The target is an archaeal transcriptional regulator of the Lrp/AsnC family. Its binding site combines an exposed β-strand edge with the partly hydrophobic face of a neighbouring helix.

Target sequence: MEKNEDYERILSTYYGENQVVAVMMLKIDTKEAEEIAKMIAKFDVVEELFMVTGEVDIILKARFENYKALKTFILDLNTVKGIKETKTMTVVTPFKENGTVLFSQ

The starting design is an 81-residue minibinder: GLQKIRITITADGKEIIVDVEAPGIDSKVKNPTVENVFDVIDDNGYEIKALIIEQTPTTVTTYLHLKDGSKKIIKAEIKVV

A model of the two together, with the target as the first chain:
């Protein structure tokens, strides 16, 4: 099997044809940080969730089967008290994820 | 009690104003305009390639890159009137 075919197979395995991956940055009420983090962690779509240093408080990565699922998550997250500001960014091109290089060699 | 709340939605340089009565805004509670932005997306049938969504307690700004190559900006703001 050619390298290009293997690369496309790997991408298809990790990202479905319509799959969406998003990174979100959250500013929260830090007095409630653990409770907020616990609620966010319950979402199956959330793959990585970190409290970070700097101007934002939480960074997460989430994976969705389509944009409708992303919409649902954003609306659900919008009900979590103590989240002040958010920035959601879809991943355009994954070069390396979970220790796996995803571009052609 | 209920308050008169104004939602201003801006898309493609056009502005839509909706006045509603709702419970007062709580700084720890969600920004309700997120649904309005998604309604604009759904109503226009946009097929999204990529997006950025920025939310504050009173604003939502959405930058869309559509599959046809076009780009859209949808903004919504809420305030008590």
């Amino acid at each position: 099997m050619e390298k290009n075919e293997d690369y496309e197979r790997i991408l298809s395995t990790y990202y479905g044809e319509n799959q969406v991956v998003a990174v979100m940055m959250l500013k929260i009420d830090t007095k409630e940080a653990e409770e907020i983090a616990k609620m966010i962690a319950k979402f199956d779509v959330v793959e990585e969730l970190f409290m970070v240093t700097g101007e934002v408080d939480i960074i997460l990565k989430a994976r969705f089967e389509n944009y409708k699922a992303l919409k649902t998550f954003i609306l659900d997250l919008n009900t979590v008290k103590g989240i002040k500001e958010t920035k959601t960014m879809t991943v355009v091109t994954p070069f390396k994820e979970n220790g796996t290089v995803l571009f052609s060699q | 009690g209920l308050q008169k709340i104004r939602i201003t939605i801006t898309a493609d340089g056009k502005e839509i104003i909706v006045d509603v009565e709702a419970p007062g805004i709580d700084s720890k509670v969600k920004n309700p305009t997120v649904e309005n932005v998604f309604d604009v997306i759904d109503d226009n049938g946009y097929e999204i390639k990529a997006l950025i969504i920025e939310q504050t307690p009173t604003t939502v700004t959405t930058y869309l890159h559509l599959k046809d190559g076009s780009k859209k900006i949808i903004k919504a703001e809420i305030k008590v009137v």

Every structure and binding effect described here comes from computation, not experiment. In the starting model, the binder's third strand pairs with target T86, T88 and T90, while its first helix lies against target K71, I74, L75 and N78.

## Variant 1: positions 51 and 53

Binder L51 rests against target Y67, L70 and T90, and binder I53 shares backbone hydrogen bonds with target T88. What do the strand substitutions L51->Q and I53->L do?

Predicted binding is sharply reduced, and no reliable complex emerges. Polar glutamine may suit the hydrophobic patch poorly, although either substitution could be responsible.

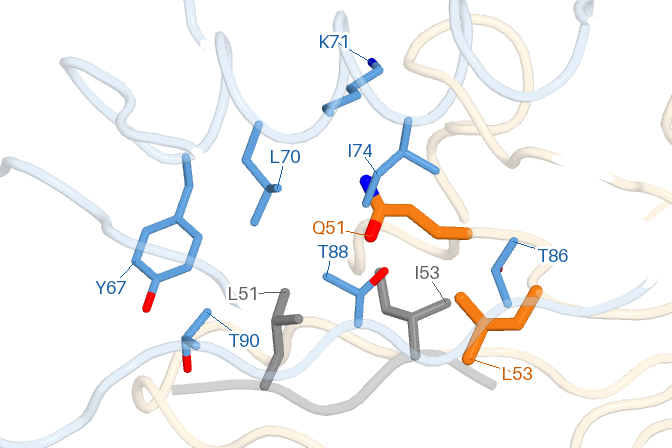
L51->Q and I53->L near target Y67, L70 and T88, with old side chains gray, new ones orange and target residues blue. Each close-up shows one of several predicted models, with close polar atoms joined by dashes; the description keeps to bonds found in a majority of the models.

## Variant 2: positions 48 and 51

Binder loop residue I48, like L51, touches target Y67. How does I48->T with L51->F fare?

The variant badly underperforms in silico, with no dependable placement. Threonine offers less hydrophobic surface and phenylalanine may crowd the patch, but their effects cannot be separated.

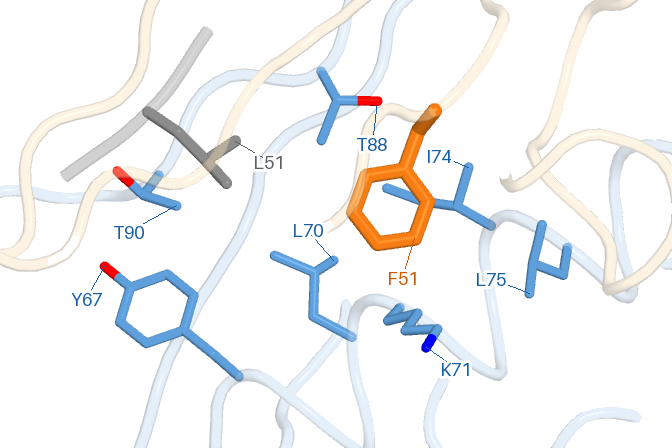
L51->F beside target Y67, L70 and T90.

## Variant 3: position 28

K28, in the binder's helix, forms a salt bridge with target E32. What follows from K28->H?

The design is much less likely to bind, by the model, and its position is uncertain. Mostly neutral histidine would probably give up the salt bridge, though that need not be the cause.

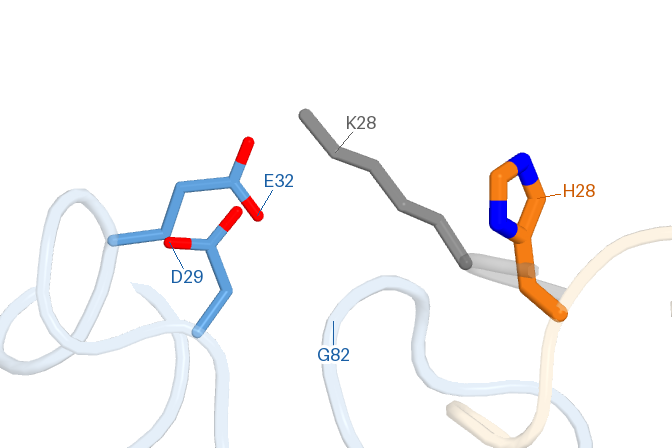
K28->H near target D29 and E32.

## Variant 4: positions 28 and 35

Along the same binder helix, K28 pairs with target E32 and E35 leans on target L75. What about K28->N with E35->R?

Predicted binding is essentially unchanged, and neither substitution is kept. Binder R35 still meets target L75, while N28 has no lasting partner. The salt bridge thus seems dispensable here, leaving the histidine result unexplained.

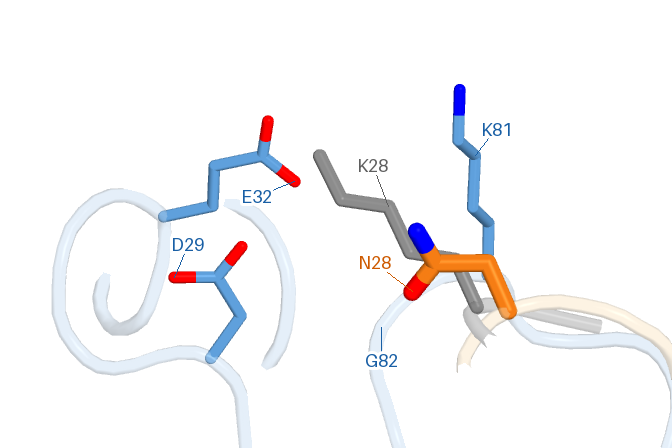
K28->N near target D29, E32 and K81.

## Variant 5: position 34

Binder helix residue V34 grazes target I74, L75 and N78. What is the effect of V34->A?

The variant is predicted to bind far more weakly, and the model cannot place it securely. Valine's two extra carbons may fill hydrophobic space between the helices, despite its light contacts.

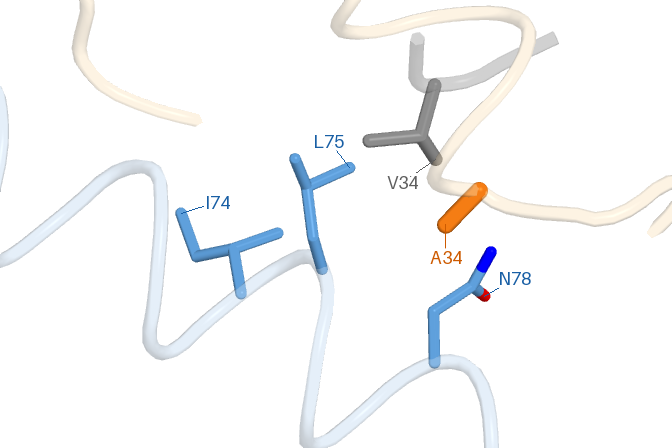
V34->A facing target I74, L75 and N78.

## Variant 6: position 35

Binder E35 lies against target L75. How does E35->N compare with the starting design?

It is expected to hurt greatly, leaving no trustworthy complex. Since arginine is tolerated alongside K28->N, length may matter more than charge: glutamate and arginine both offer leucine more methylene groups than asparagine does.

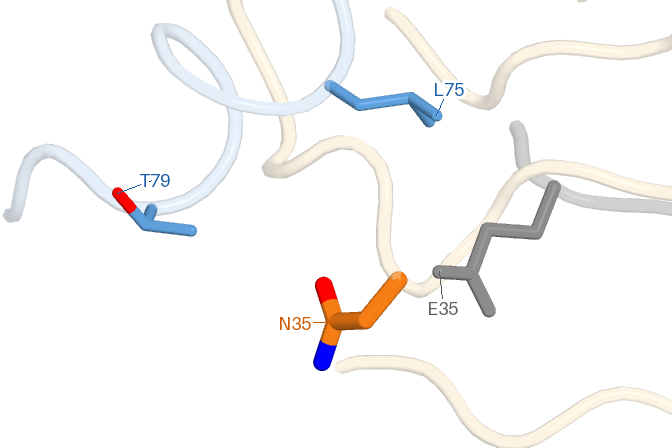
E35->N beside target L75 and T79.

## Variant 7: positions 54 and 57

Binder strand residue E54 forms a salt bridge with target K87, and loop residue P57 brushes target K84 and E85. What happens with E54->H and P57->Y?

Predicted binding falls steeply, with no clear binding arrangement. Losing the charge pair, losing proline's restraint on the loop, or both could account for it.

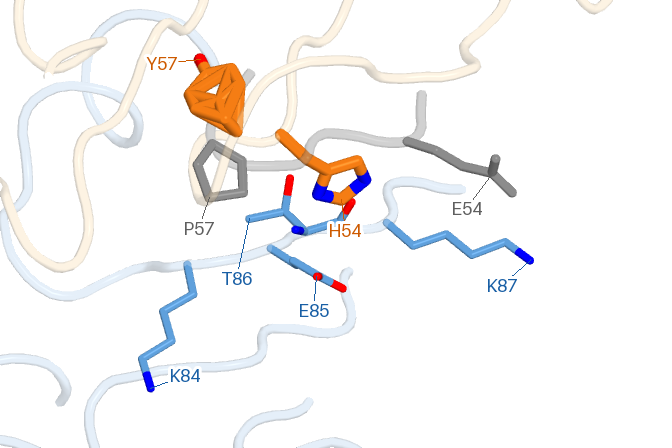
E54->H and P57->Y near target K84, E85 and K87.

## Variant 8: position 56

T56, at the end of the binder's pairing strand, contacts target E85. What does T56->R do?

It performs about the same in silico and is not retained. Arginine keeps the contact but forms no salt bridge, so nearby opposite charges do not guarantee a gain.

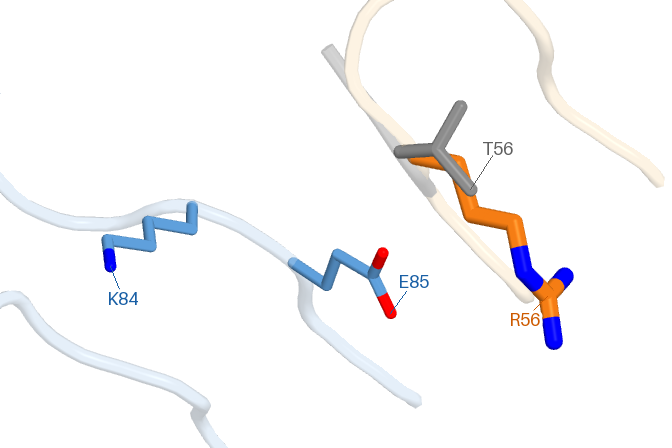
T56->R beside target K84 and E85.

## Variant 9: positions 11 and 28

A11, in the binder's first strand, has no regular target contact, whereas binder K28 pairs with target E32. How do A11->V and K28->E fare?

By the model, binding becomes far less likely, and the complex is poorly defined. Glutamate may repel target E32, or valine may disturb the binder's fold.

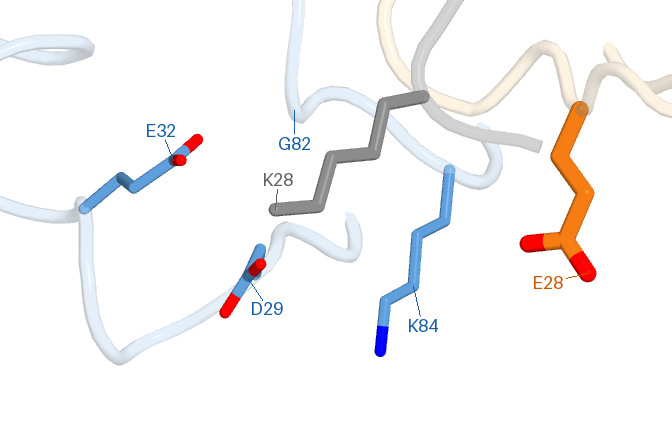
K28->E near target D29 and E32.

## Variant 10: positions 53 and 55

Binder I53 and Q55 pair through their backbones with target T88 and T86, and Q55 adds another hydrogen bond to T86. What comes of I53->K with Q55->M?

Much weaker binding is predicted, without a reliable placement. Lysine may bring charge too near hydrophobic target I74, and methionine lacks glutamine's hydrogen-bonding amide. Either could contribute.

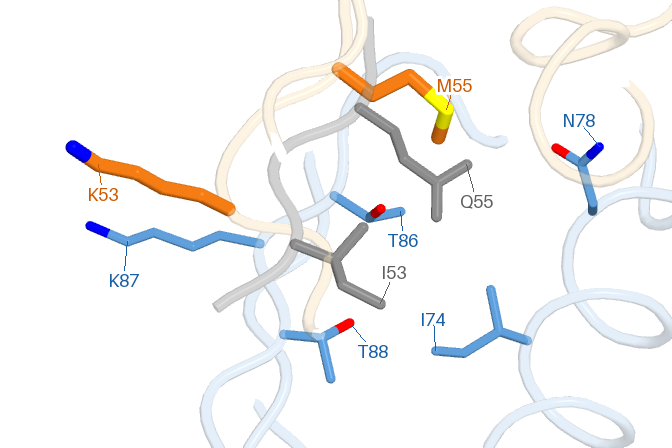
I53->K and Q55->M near target I74, T86 and T88.

## Variant 11: position 50

A50, on the binder's pairing strand, lightly contacts target Y67 and T90. What does A50->S change?

Predicted binding is improved, making this the best design so far. Serine keeps both light contacts and just reaches target V92. Its small polar side chain may suit the edge of the site, but the contacts explain little of the gain.

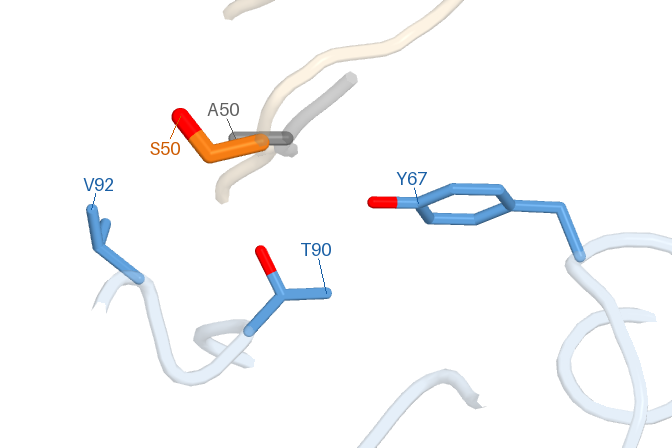
A50->S beside target Y67, T90 and V92.

## Variant 12: positions 38 and 52

Binder helix residue F38 lies along target K71, and strand residue I52 against target K87 and M89. With S50 in place, what do F38->D and I52->K do?

The pair is expected to hurt severely, and no convincing complex forms in the model. Both replace hydrophobic surface with charge, and the new lysine may also repel target K87.

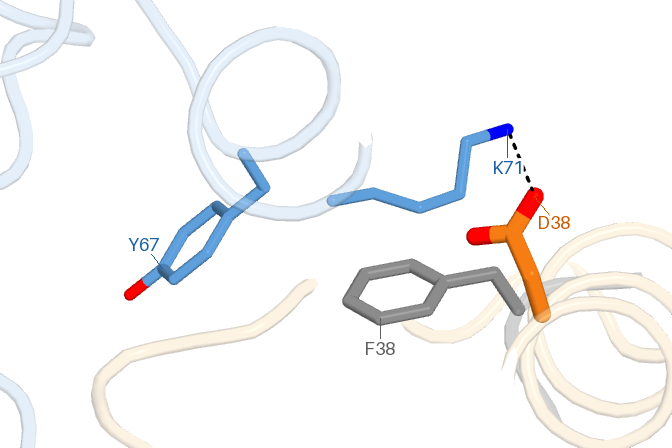
F38->D near target Y67 and K71.

## Variant 13: positions 30 and 70

Binder helix residue K30 rests on target N78, while S70, in the binder's fifth strand, makes no consistent target contact. What results from K30->I with S70->T?

The variant is predicted to bind far more tightly, and both substitutions join S50 in the best design so far. Binder I30 only skims target N78, and T70 still has no partner. However, binder S27 now settles against N78, and binder N31 trades its backbone hydrogen bond to N78 for packing on target L75 and a hydrogen bond to that residue's backbone. This suggests that the helix seats differently, though neither substitution can be credited alone.

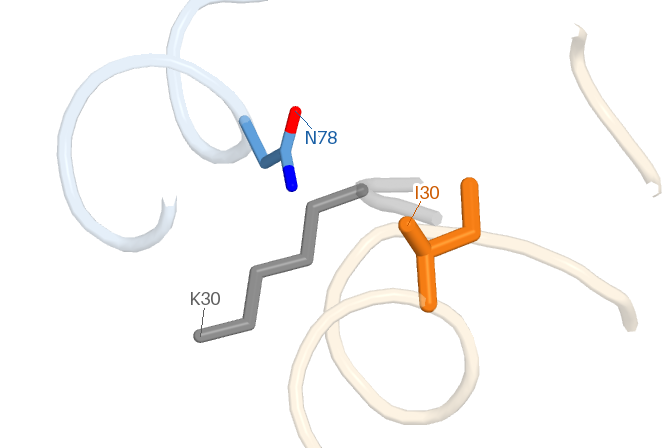
K30->I beside target N78.

## Variant 14: positions 38 and 51

In this design, binder F38 contacts target K71, and binder L51 contacts target Y67 and T90. How do F38->H and L51->M compare?

Together they underperform the best design so far by a wide margin in silico. H38 still meets K71, and M51 retains the Y67 contact and backbone hydrogen bonds but no longer packs against T90. Leucine's branched shape or phenylalanine's greater hydrophobicity may be what is missing.

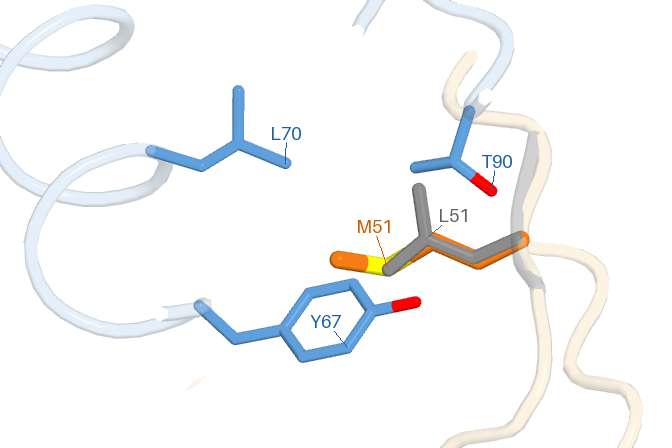
L51->M beside target Y67, L70 and T90.

## Variant 15: positions 17 and 34

I17, in the binder's second strand, has no stable target contact, while binder V34 now sits against target I74 and L75. What about I17->K with V34->I?

Predicted binding holds level, and the pair is not carried forward. K17 gains no partner and I34 touches the same two residues, suggesting room for a slightly larger hydrophobic group.

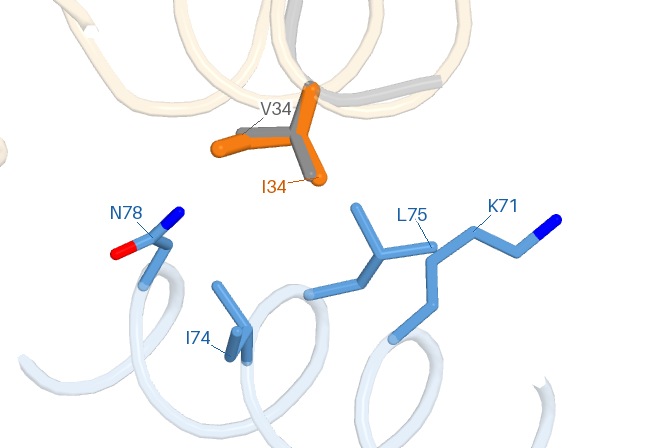
V34->I facing target I74 and L75.

## Variant 16: position 48

Binder I48 reaches from its loop to target Y67. What does I48->L do?

The design is about as likely to bind as before, by the model, so isoleucine stays. Leucine also meets Y67, probably supplying similar hydrophobic surface.

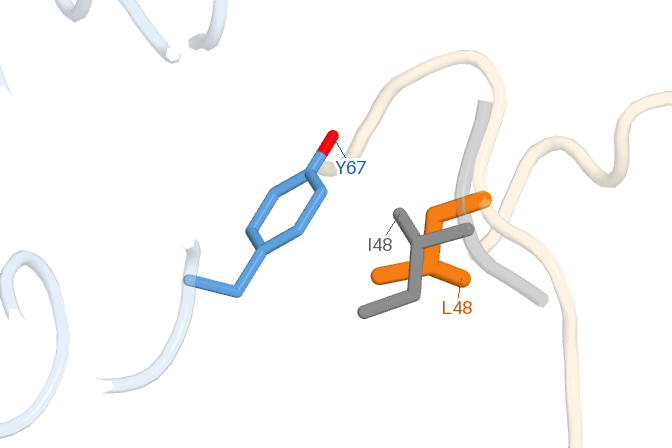
I48->L beside target Y67.

## What the target wants

The best design overall carries A50->S, K30->I and S70->T, and is predicted to bind far more tightly than the starting design.

Final sequence: GLQKIRITITADGKEIIVDVEAPGIDSKVINPTVENVFDVIDDNGYEIKSLIIEQTPTTVTTYLHLKDGTKKIIKAEIKVV

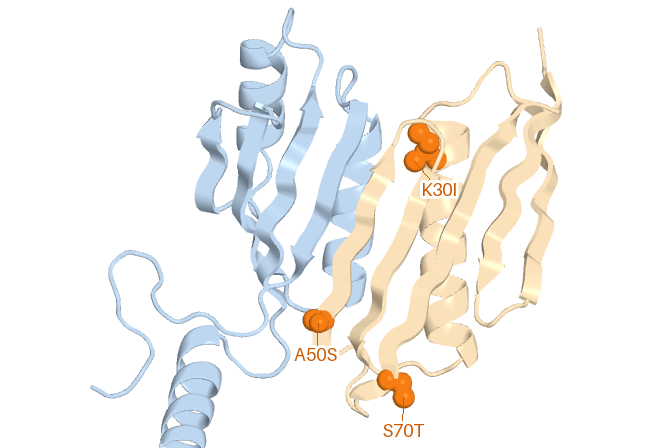
The final complex, with the target pale blue, the binder pale orange and side chains that differ from the start as orange spheres.

The predictions favor a binder strand whose positions 51, 53 and 55 pair with the backbone of target T90, T88 and T86. They support keeping leucine at binder position 51 against target Y67, hydrophobic I52 and I53, acidic E54 opposite target K87, and Q55, which in the final model hydrogen-bonds to target N78. These side-chain preferences all rest on paired substitutions. Nearby, binder position 50 favors serine over alanine, and 48 accepts isoleucine or leucine.

Against target K71, I74, L75 and N78, the predictions favor a binder helix with hydrogen-bonding N31, valine or isoleucine at 34, a long side chain at 35 and phenylalanine at 38, plus I30 together with T70 elsewhere in the binder. They argue against shortening binder residues 34 or 35, placing histidine or possibly glutamate at 28, and putting polar or charged groups at the hydrophobic contacts.